The binder covers a largely helical patch on a glycosyltransferase from Enterococcus, where hydrophobic side chains lie among lysines and acidic residues, with loops and a strand at the margins. The binder is a nanobody (VHH), and both chains are numbered sequentially, not by an antibody scheme.

Target sequence: MNILKSNTVTILLSTYNGEKYLVEQIESLIAQKDVEVNILVRDDGSTDATKKILSKYEKFGLIKWYTGKKLGPA

Starting nanobody: EVQLVESGGGLVQAGGSLRLSCAASGRTSRISVMGWFRQAPGKERTFVARILIRSGSTYYADSVKGRFTISRDNAKNTVYLQMNSLKPEDTAIYYCAALALESPNTPDYYWGQGTQVTVSS

This is the structural model for those sequences.
Amino acid sequence: MNILKSNTVTILLSTYNGEKYLVEQIESLIAQKDVEVNILVRDDGSTDATKKILSKYEKFGLIKWYTGKKLGPA
Amino acid sequence: EVQLVESGGGLVQAGGSLRLSCAASGRTSRISVMGWFRQAPGKERTFVARILIRSGSTYYADSVKGRFTISRDNAKNTVYLQMNSLKPEDTAIYYCAALALESPNTPDYYWGQGTQVTVSS
Repeated sequence: MNILKSNTVTILLSTYNGEKYLVEQIESLIAQKDVEVNILVRDDGSTDATKKILSKYEKFGLIKWYTGKKLGPA
Repeated sequence: EVQLVESGGGLVQAGGSLRLSCAASGRTSRISVMGWFRQAPGKERTFVARILIRSGSTYYADSVKGRFTISRDNAKNTVYLQMNSLKPEDTAIYYCAALALESPNTPDYYWGQGTQVTVSS
């Protein structure tokens, strides 16, 4: 269900090695009209350009992000 | 590719106001956000405010919230920073900045030359 209105919405994202898709995801969220989005991203220990991309968006105050704790090895 | 030109800086007494302008040119269709950063003497460049180009959503650093207003001209590729109730600690070089997609999946920063704002006590 999509709820579109002039309200603030918090979006929680998880990402892992998402360098091919992350920009499209973030850009689609910040392009929405009539909705203020707060984006919090948990990175699950990426080794590609994912964290570099996140840092660029963080600089403009577009997202907040952190590296999530890897669930322990079995 | 994207060029940003700031104007409107100057000298003003504490409590005064200034309005900064930033005109974008070049390949502006790929710009998703524009904003302002500032650099005080001997310090790092820090975030001030940004506006999302498509939605018009704004966001401000806590130190300027309630005093500064970022806006855009829909007919031009121009953003503005209205700075009211200026304080000596607002003294800095103010840089216009943009985030634009020049390559697939790679956002890049673009910076203007900077404009000096000096607030005297």

Nothing here was measured: all structures and binding effects are computed predictions. Every substitution is in the binder. Each candidate is made from, and compared with, the best design so far, called the reference.

What do L52D and D108E do? In CDR2, L52 packs against target I30 and L62, while D108 in CDR3 forms a salt bridge with target K56. The predicted effect is negative. E108 keeps the bridge, but D52 touches target A31 instead, and several binder contacts with target K59 and F60 disappear. A carboxylate is probably a poor replacement for leucine against hydrophobic side chains.

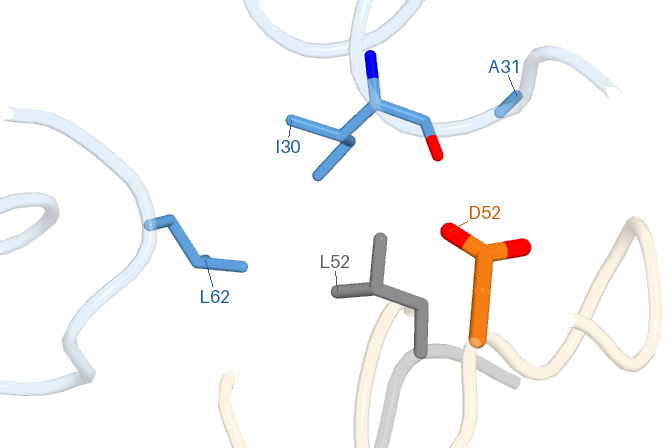
L52D with target I30, A31 and L62; in the close-ups, old side chains are gray, new ones orange and target residues blue. In every panel, a dashed line is a polar contact in that particular model; some don't hold up in repeat predictions, and the text doesn't count them.

How do S32T and A98V fare? S32 in CDR1 hydrogen-bonds to target E27, and A98 in CDR3 only grazes target F60. The predicted effect is neutral, so the reference stays. Threonine retains a hydroxyl and the bond, adding some packing on E27, while valine remains barely in contact.

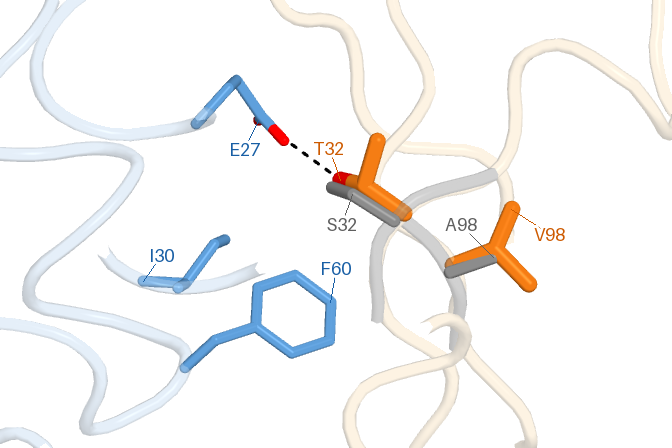
S32T and A98V with target E27, I30 and F60.

What follows from R50V with D108Y? R50 in CDR2 hydrogen-bonds to the backbone of target F60 and packs on F60 and L62; D108 pairs with target K56. Here the predicted effect is negative. V50 still touches F60, but its side chain cannot hydrogen-bond, and Y108 finds no steady partner. Either lost polar interaction could contribute.

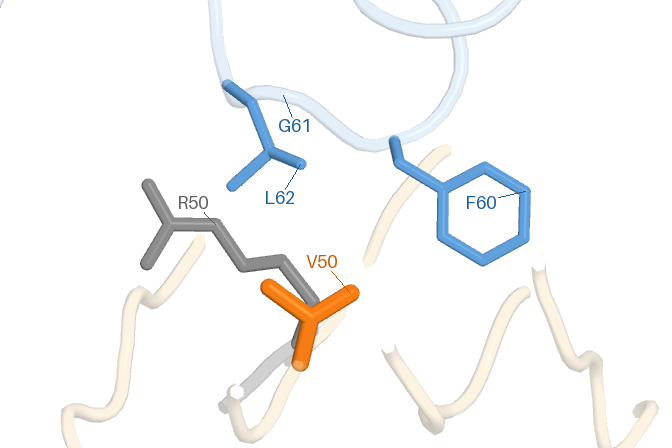
R50V with target F60, G61 and L62.

What about A97P and N105Y, both in CDR3? A97 sits against target F60, and N105 packs on target K20 and hydrogen-bonds to its backbone. The pair has a negative predicted effect. Both new residues touch the same partners, but the hydrogen bond is gone. Proline may also distort the base of the loop.

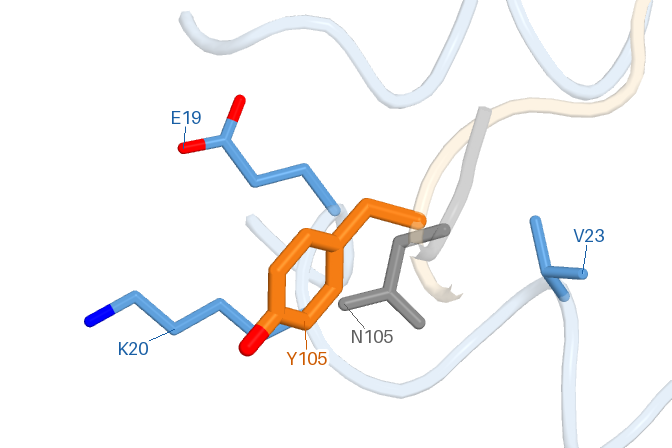
N105Y with target E19, K20 and V23.

What happens with D108S and Y109D? D108 bridges to target K56, while Y109 bonds to that lysine's backbone and packs on target K56, K59 and F60. The predicted effect is positive, and this candidate becomes the reference. S108 hardly touches the target, but D109 forms salt bridges with both lysines and still contacts F60. The negative charge seems better placed at 109, where it reaches the lysine pair.

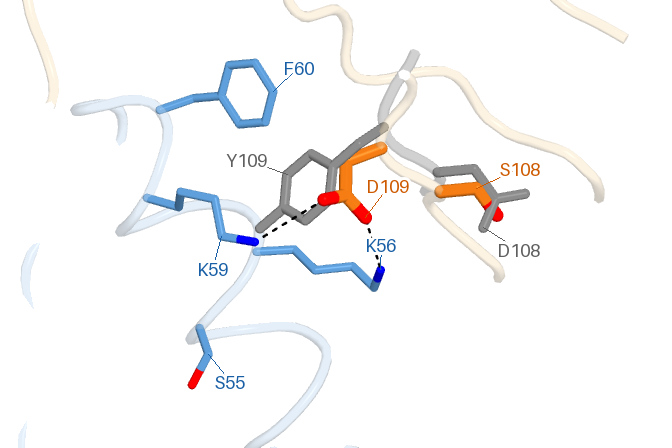
Y109D and D108S with target S55, K56, K59 and F60.

Where do S57N and S108A lead? S57 in CDR2 hydrogen-bonds to target E36, and S108 brushes target K56. With a neutral predicted effect, neither is kept. N57 bonds to the backbone of target V35 instead, plausibly an even trade, and A108 is as peripheral as the serine.

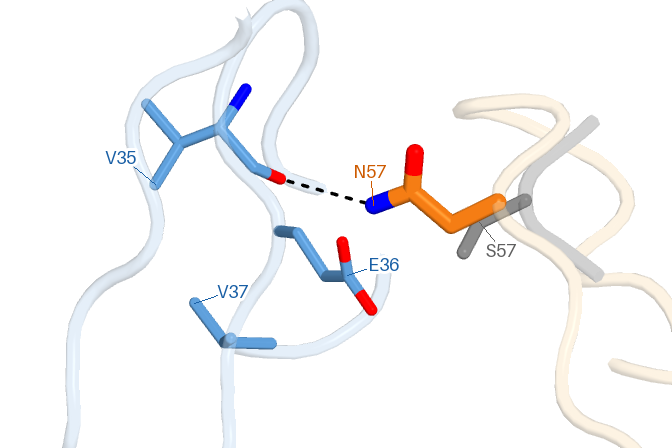
S57N with target V35, E36 and V37.

How does the design respond to R50Y and P107V? In the current reference, R50 bonds to the backbone of target G61 and packs on L62. P107 in CDR3 nestles against target V23, I53, K56 and Y57. The predicted effect is strongly negative. Y50 loses the hydrogen bond, and V107 no longer reaches V23 or I53. Proline's ring may both fill this hydrophobic spot and hold the loop in shape.

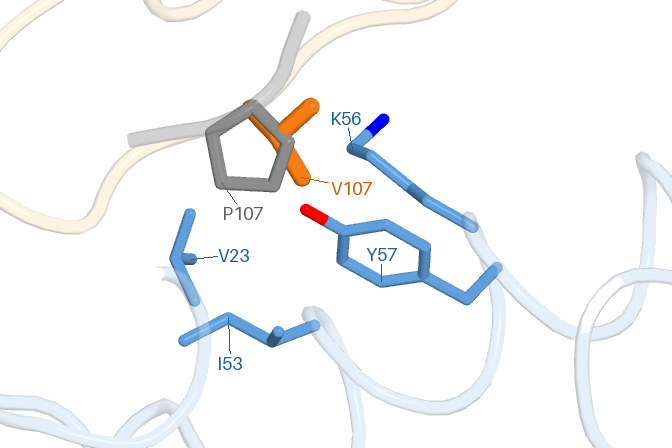
P107V with target V23, I53, K56 and Y57.

What comes of T58R and A97T? T58 in CDR2 barely reaches target E36, and A97 lies against target F60. Their predicted effect is negative. R58 makes no lasting contact, despite the nearby acid. T97 still meets F60, but a branched, polar side chain may fit there less well than a methyl group.

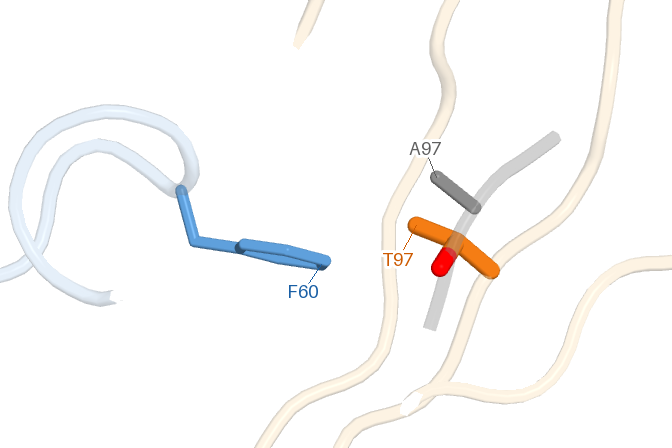
A97T with target F60.

What do L99G and S108N bring? L99 in CDR3 packs on target K56, Y57 and F60, whereas S108 only skims K56. For this pair, the predicted effect is strongly negative. N108 remains marginal, G99 scarcely touches F60, and binder D109 loses its bridge to K56. Removing the leucine probably leaves a hollow amid the interface and loosens the loop.

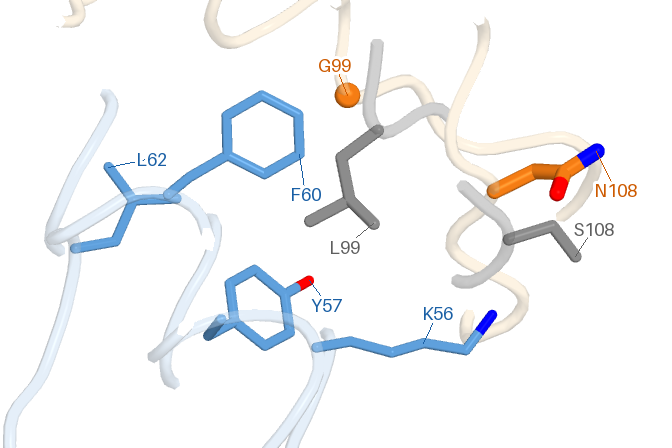
L99G and S108N with target K56, Y57, F60 and L62.

How do S32D and A97L compare with the reference? S32 hydrogen-bonds to target E27, and A97 contacts target F60. The predicted effect is negative by a wide margin. D32 puts a negative charge beside E27, trading a hydrogen bond for likely repulsion. L97 still packs on F60, though it may crowd the ring.

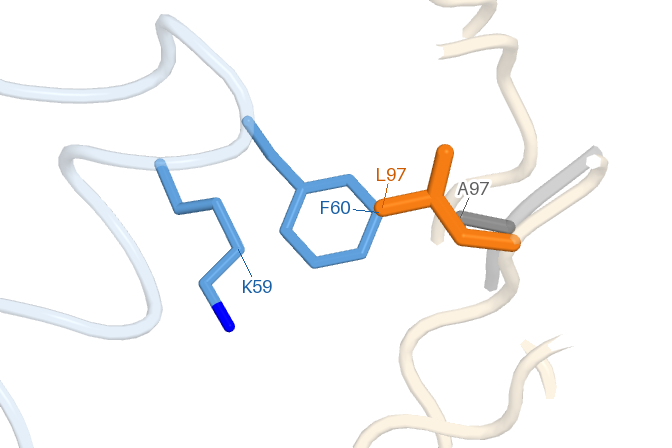
A97L with target K59 and F60.

What is the result of R54F with S57N? R54 in CDR2 lightly touches target A31 and K33, and S57 bonds to target E36. The predicted effect is neutral, leaving the reference in place. F54 packs on A31, while N57 only grazes target V35 and E36. This edge of the interface appears tolerant.

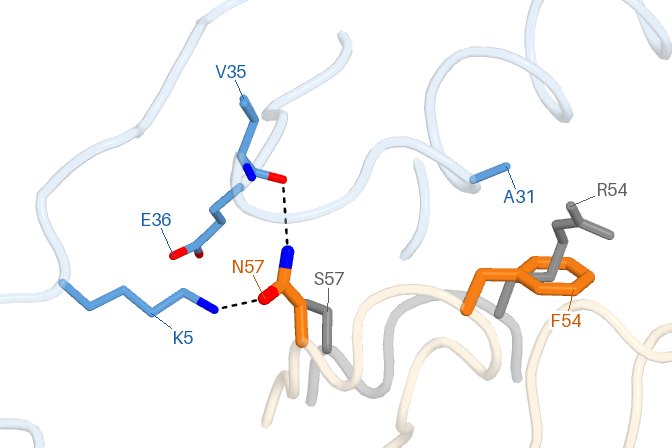
S57N and R54F with target K5, A31, V35 and E36.

What happens when V33A joins L99D? V33 in CDR1 packs on target F60 and L62, and L99 on target K56, Y57 and F60. A strongly negative predicted effect follows. The complex cannot be modelled with confidence, so new contacts are unknown. As with glycine at 99, the loss of leucine is a likely cause, here compounded by a charge facing aromatic rings.

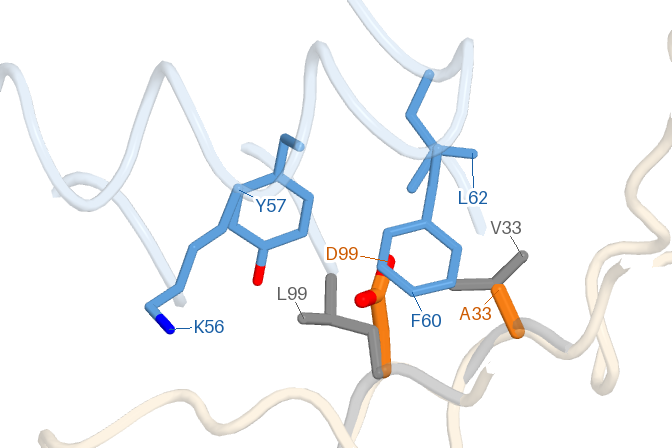
L99D and V33A, laid onto the earlier design's pose, with target K56, Y57, F60 and L62.

How do S32L and V33R perform? S32 bonds to target E27, and V33 rests on target F60 and L62. The predicted effect comes out negative. L32 packs on E27 without a hydrogen bond, and R33 forms a salt bridge to it while retaining valine's partners. However, binder L52 loses target L62 and binder L101 loses target V23, suggesting that the added bulk displaces neighboring loops.

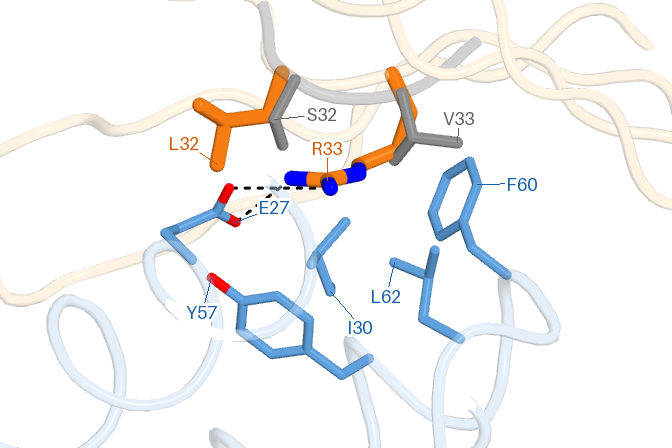
V33R and S32L with target E27, I30, Y57, F60 and L62.

What do V33D and L101P do together? V33 contacts target F60 and L62, and L101 in CDR3 lies against target V23 and E27. The predicted effect is strongly negative, and no reliable binding arrangement emerges. A charge against hydrophobic residues or a proline constraining the loop could each be responsible.

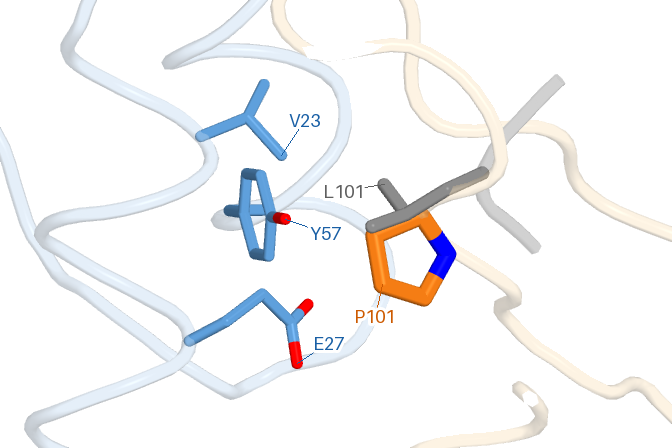
L101P with target V23, E27 and Y57.

And A97L with L101N? A97 touches target F60, and L101 touches target V23 and E27. This candidate's predicted effect is strongly negative. N101 keeps E27 but gives up V23; L97 stays on F60, while binder V33 loses it. Crowding at 97 and reduced hydrophobic contact at 101 are both plausible causes.

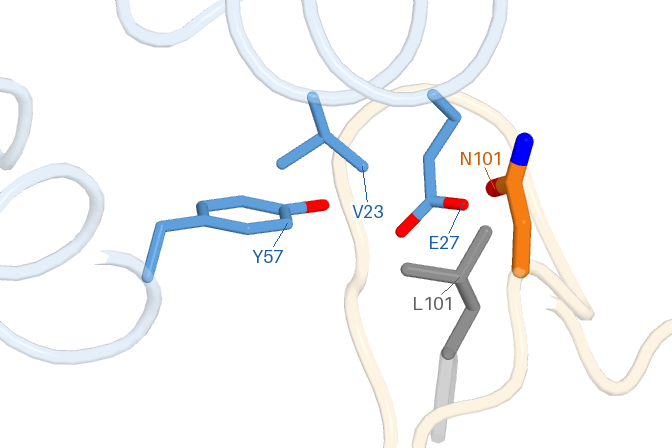
L101N with target V23, E27 and Y57.

What is the effect of A97W and L99W? Both original residues pack on target F60, with L99 also meeting target K56 and Y57. The predicted effect is strongly negative. The tryptophans retain these partners, and W99 adds hydrogen bonds to target E27 and Y57. Yet binder V33, L52 and S55 each lose a contact, so the large rings may wedge the surfaces apart.

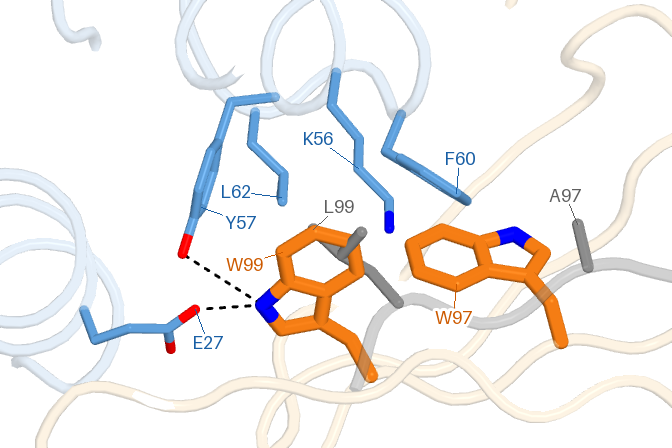
L99W and A97W with target E27, K56, Y57, F60 and L62.

How does the design take S55T and N105T? S55 in CDR2 packs on target K33, and N105 on target K20. The predicted effect is positive, making this the new reference. T105 stays on K20, and T55 reaches target A31 as well as K33. The extra methyl at 55 may improve the fit, though either substitution could supply the gain.

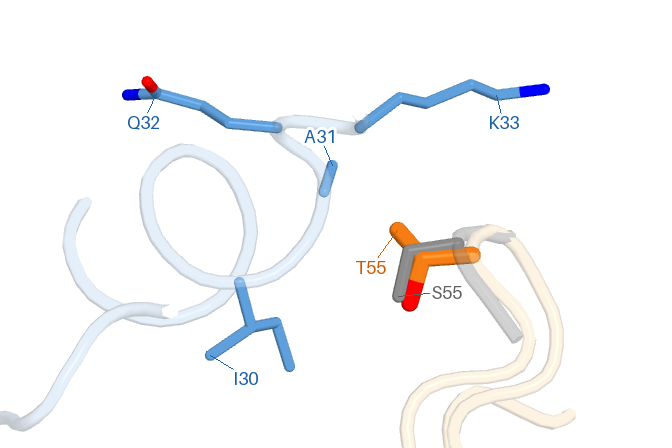
S55T with target I30, A31, Q32 and K33.

What follows from S32D with R50T? S32 bonds to target E27, while R50 bonds to the backbone of target G61 and packs on L62. Together they have a negative predicted effect. T50 keeps L62 and bonds to the backbone of target F60, but binder L52 and S57 lose contacts. D32 again sits near E27, so repulsion probably contributes.

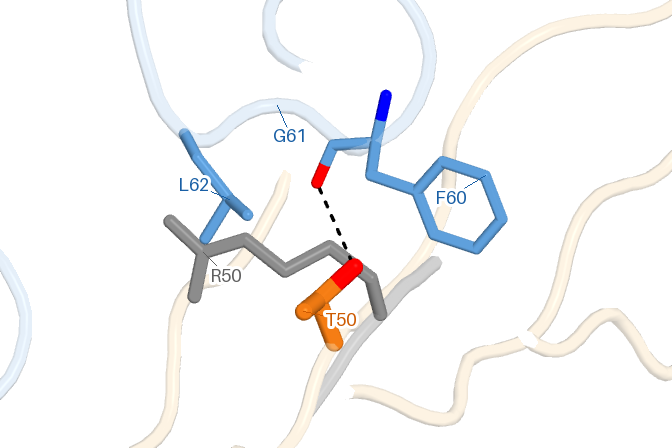
R50T with target F60, G61 and L62.

What comes of V33A with Y59L? V33 packs on target F60 and L62, and Y59 in CDR2 on target G61. The predicted effect is positive, and both substitutions are carried forward. L59 keeps G61, A33 barely reaches valine's former partners, and binder F47 and L52 lose target F60 and I30, respectively. The contacts do not explain the gain. It does suggest that L99D was the main problem when paired with V33A.

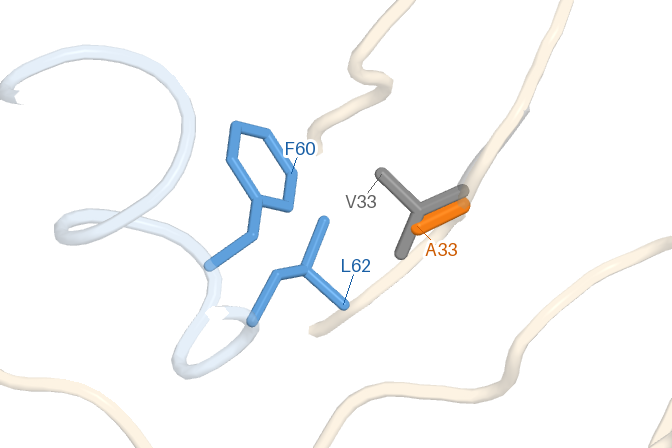
V33A with target F60 and L62.

This candidate is the best overall, carrying V33A, S55T, Y59L, N105T, D108S and Y109D. Its predicted effect relative to the start is strongly positive, and its interface is modelled with confidence.

Final nanobody: EVQLVESGGGLVQAGGSLRLSCAASGRTSRISAMGWFRQAPGKERTFVARILIRTGSTLYADSVKGRFTISRDNAKNTVYLQMNSLKPEDTAIYYCAALALESPTTPSDYWGQGTQVTVSS

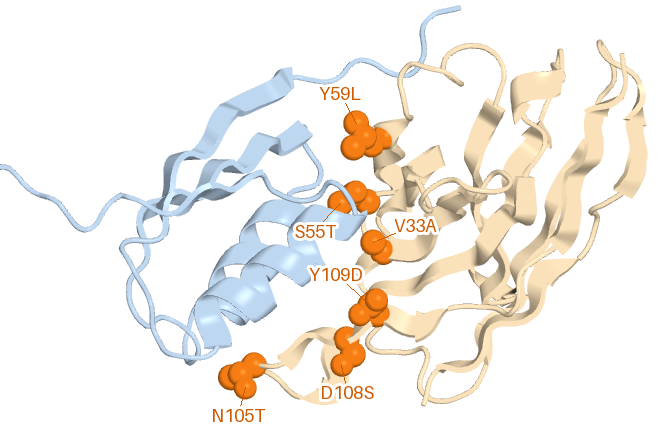
The whole final complex, with the target pale blue, the binder pale orange and side chains that differ from the start as orange spheres.

What does this target want from a binder? Substitutions came in pairs, so individual roles are inferred, but the predictions favor a snug hydrophobic center. Binder A97 and L99 meet target F60, supported by framework F37. L99 and P107 cover target Y57, L101 and P107 cover target V23, and L52 covers target L62.

Around that center, the predictions favor an acid at binder 109 for target K56 and K59, a small hydroxyl side chain at 32 for target E27, and arginine at 50 for the target backbone at F60 and G61. Threonines suit binder 55 and 105, and alanine at 33 works alongside leucine at 59. Binder positions 54, 57, 98 and 108 tolerate some variation.

The predictions argue against enlarging binder 97, replacing L99, L101 or P107, and placing an acid at 32, 33 or 52. They also disfavor bulky residues in the center, even when these add a salt bridge or hydrogen bonds.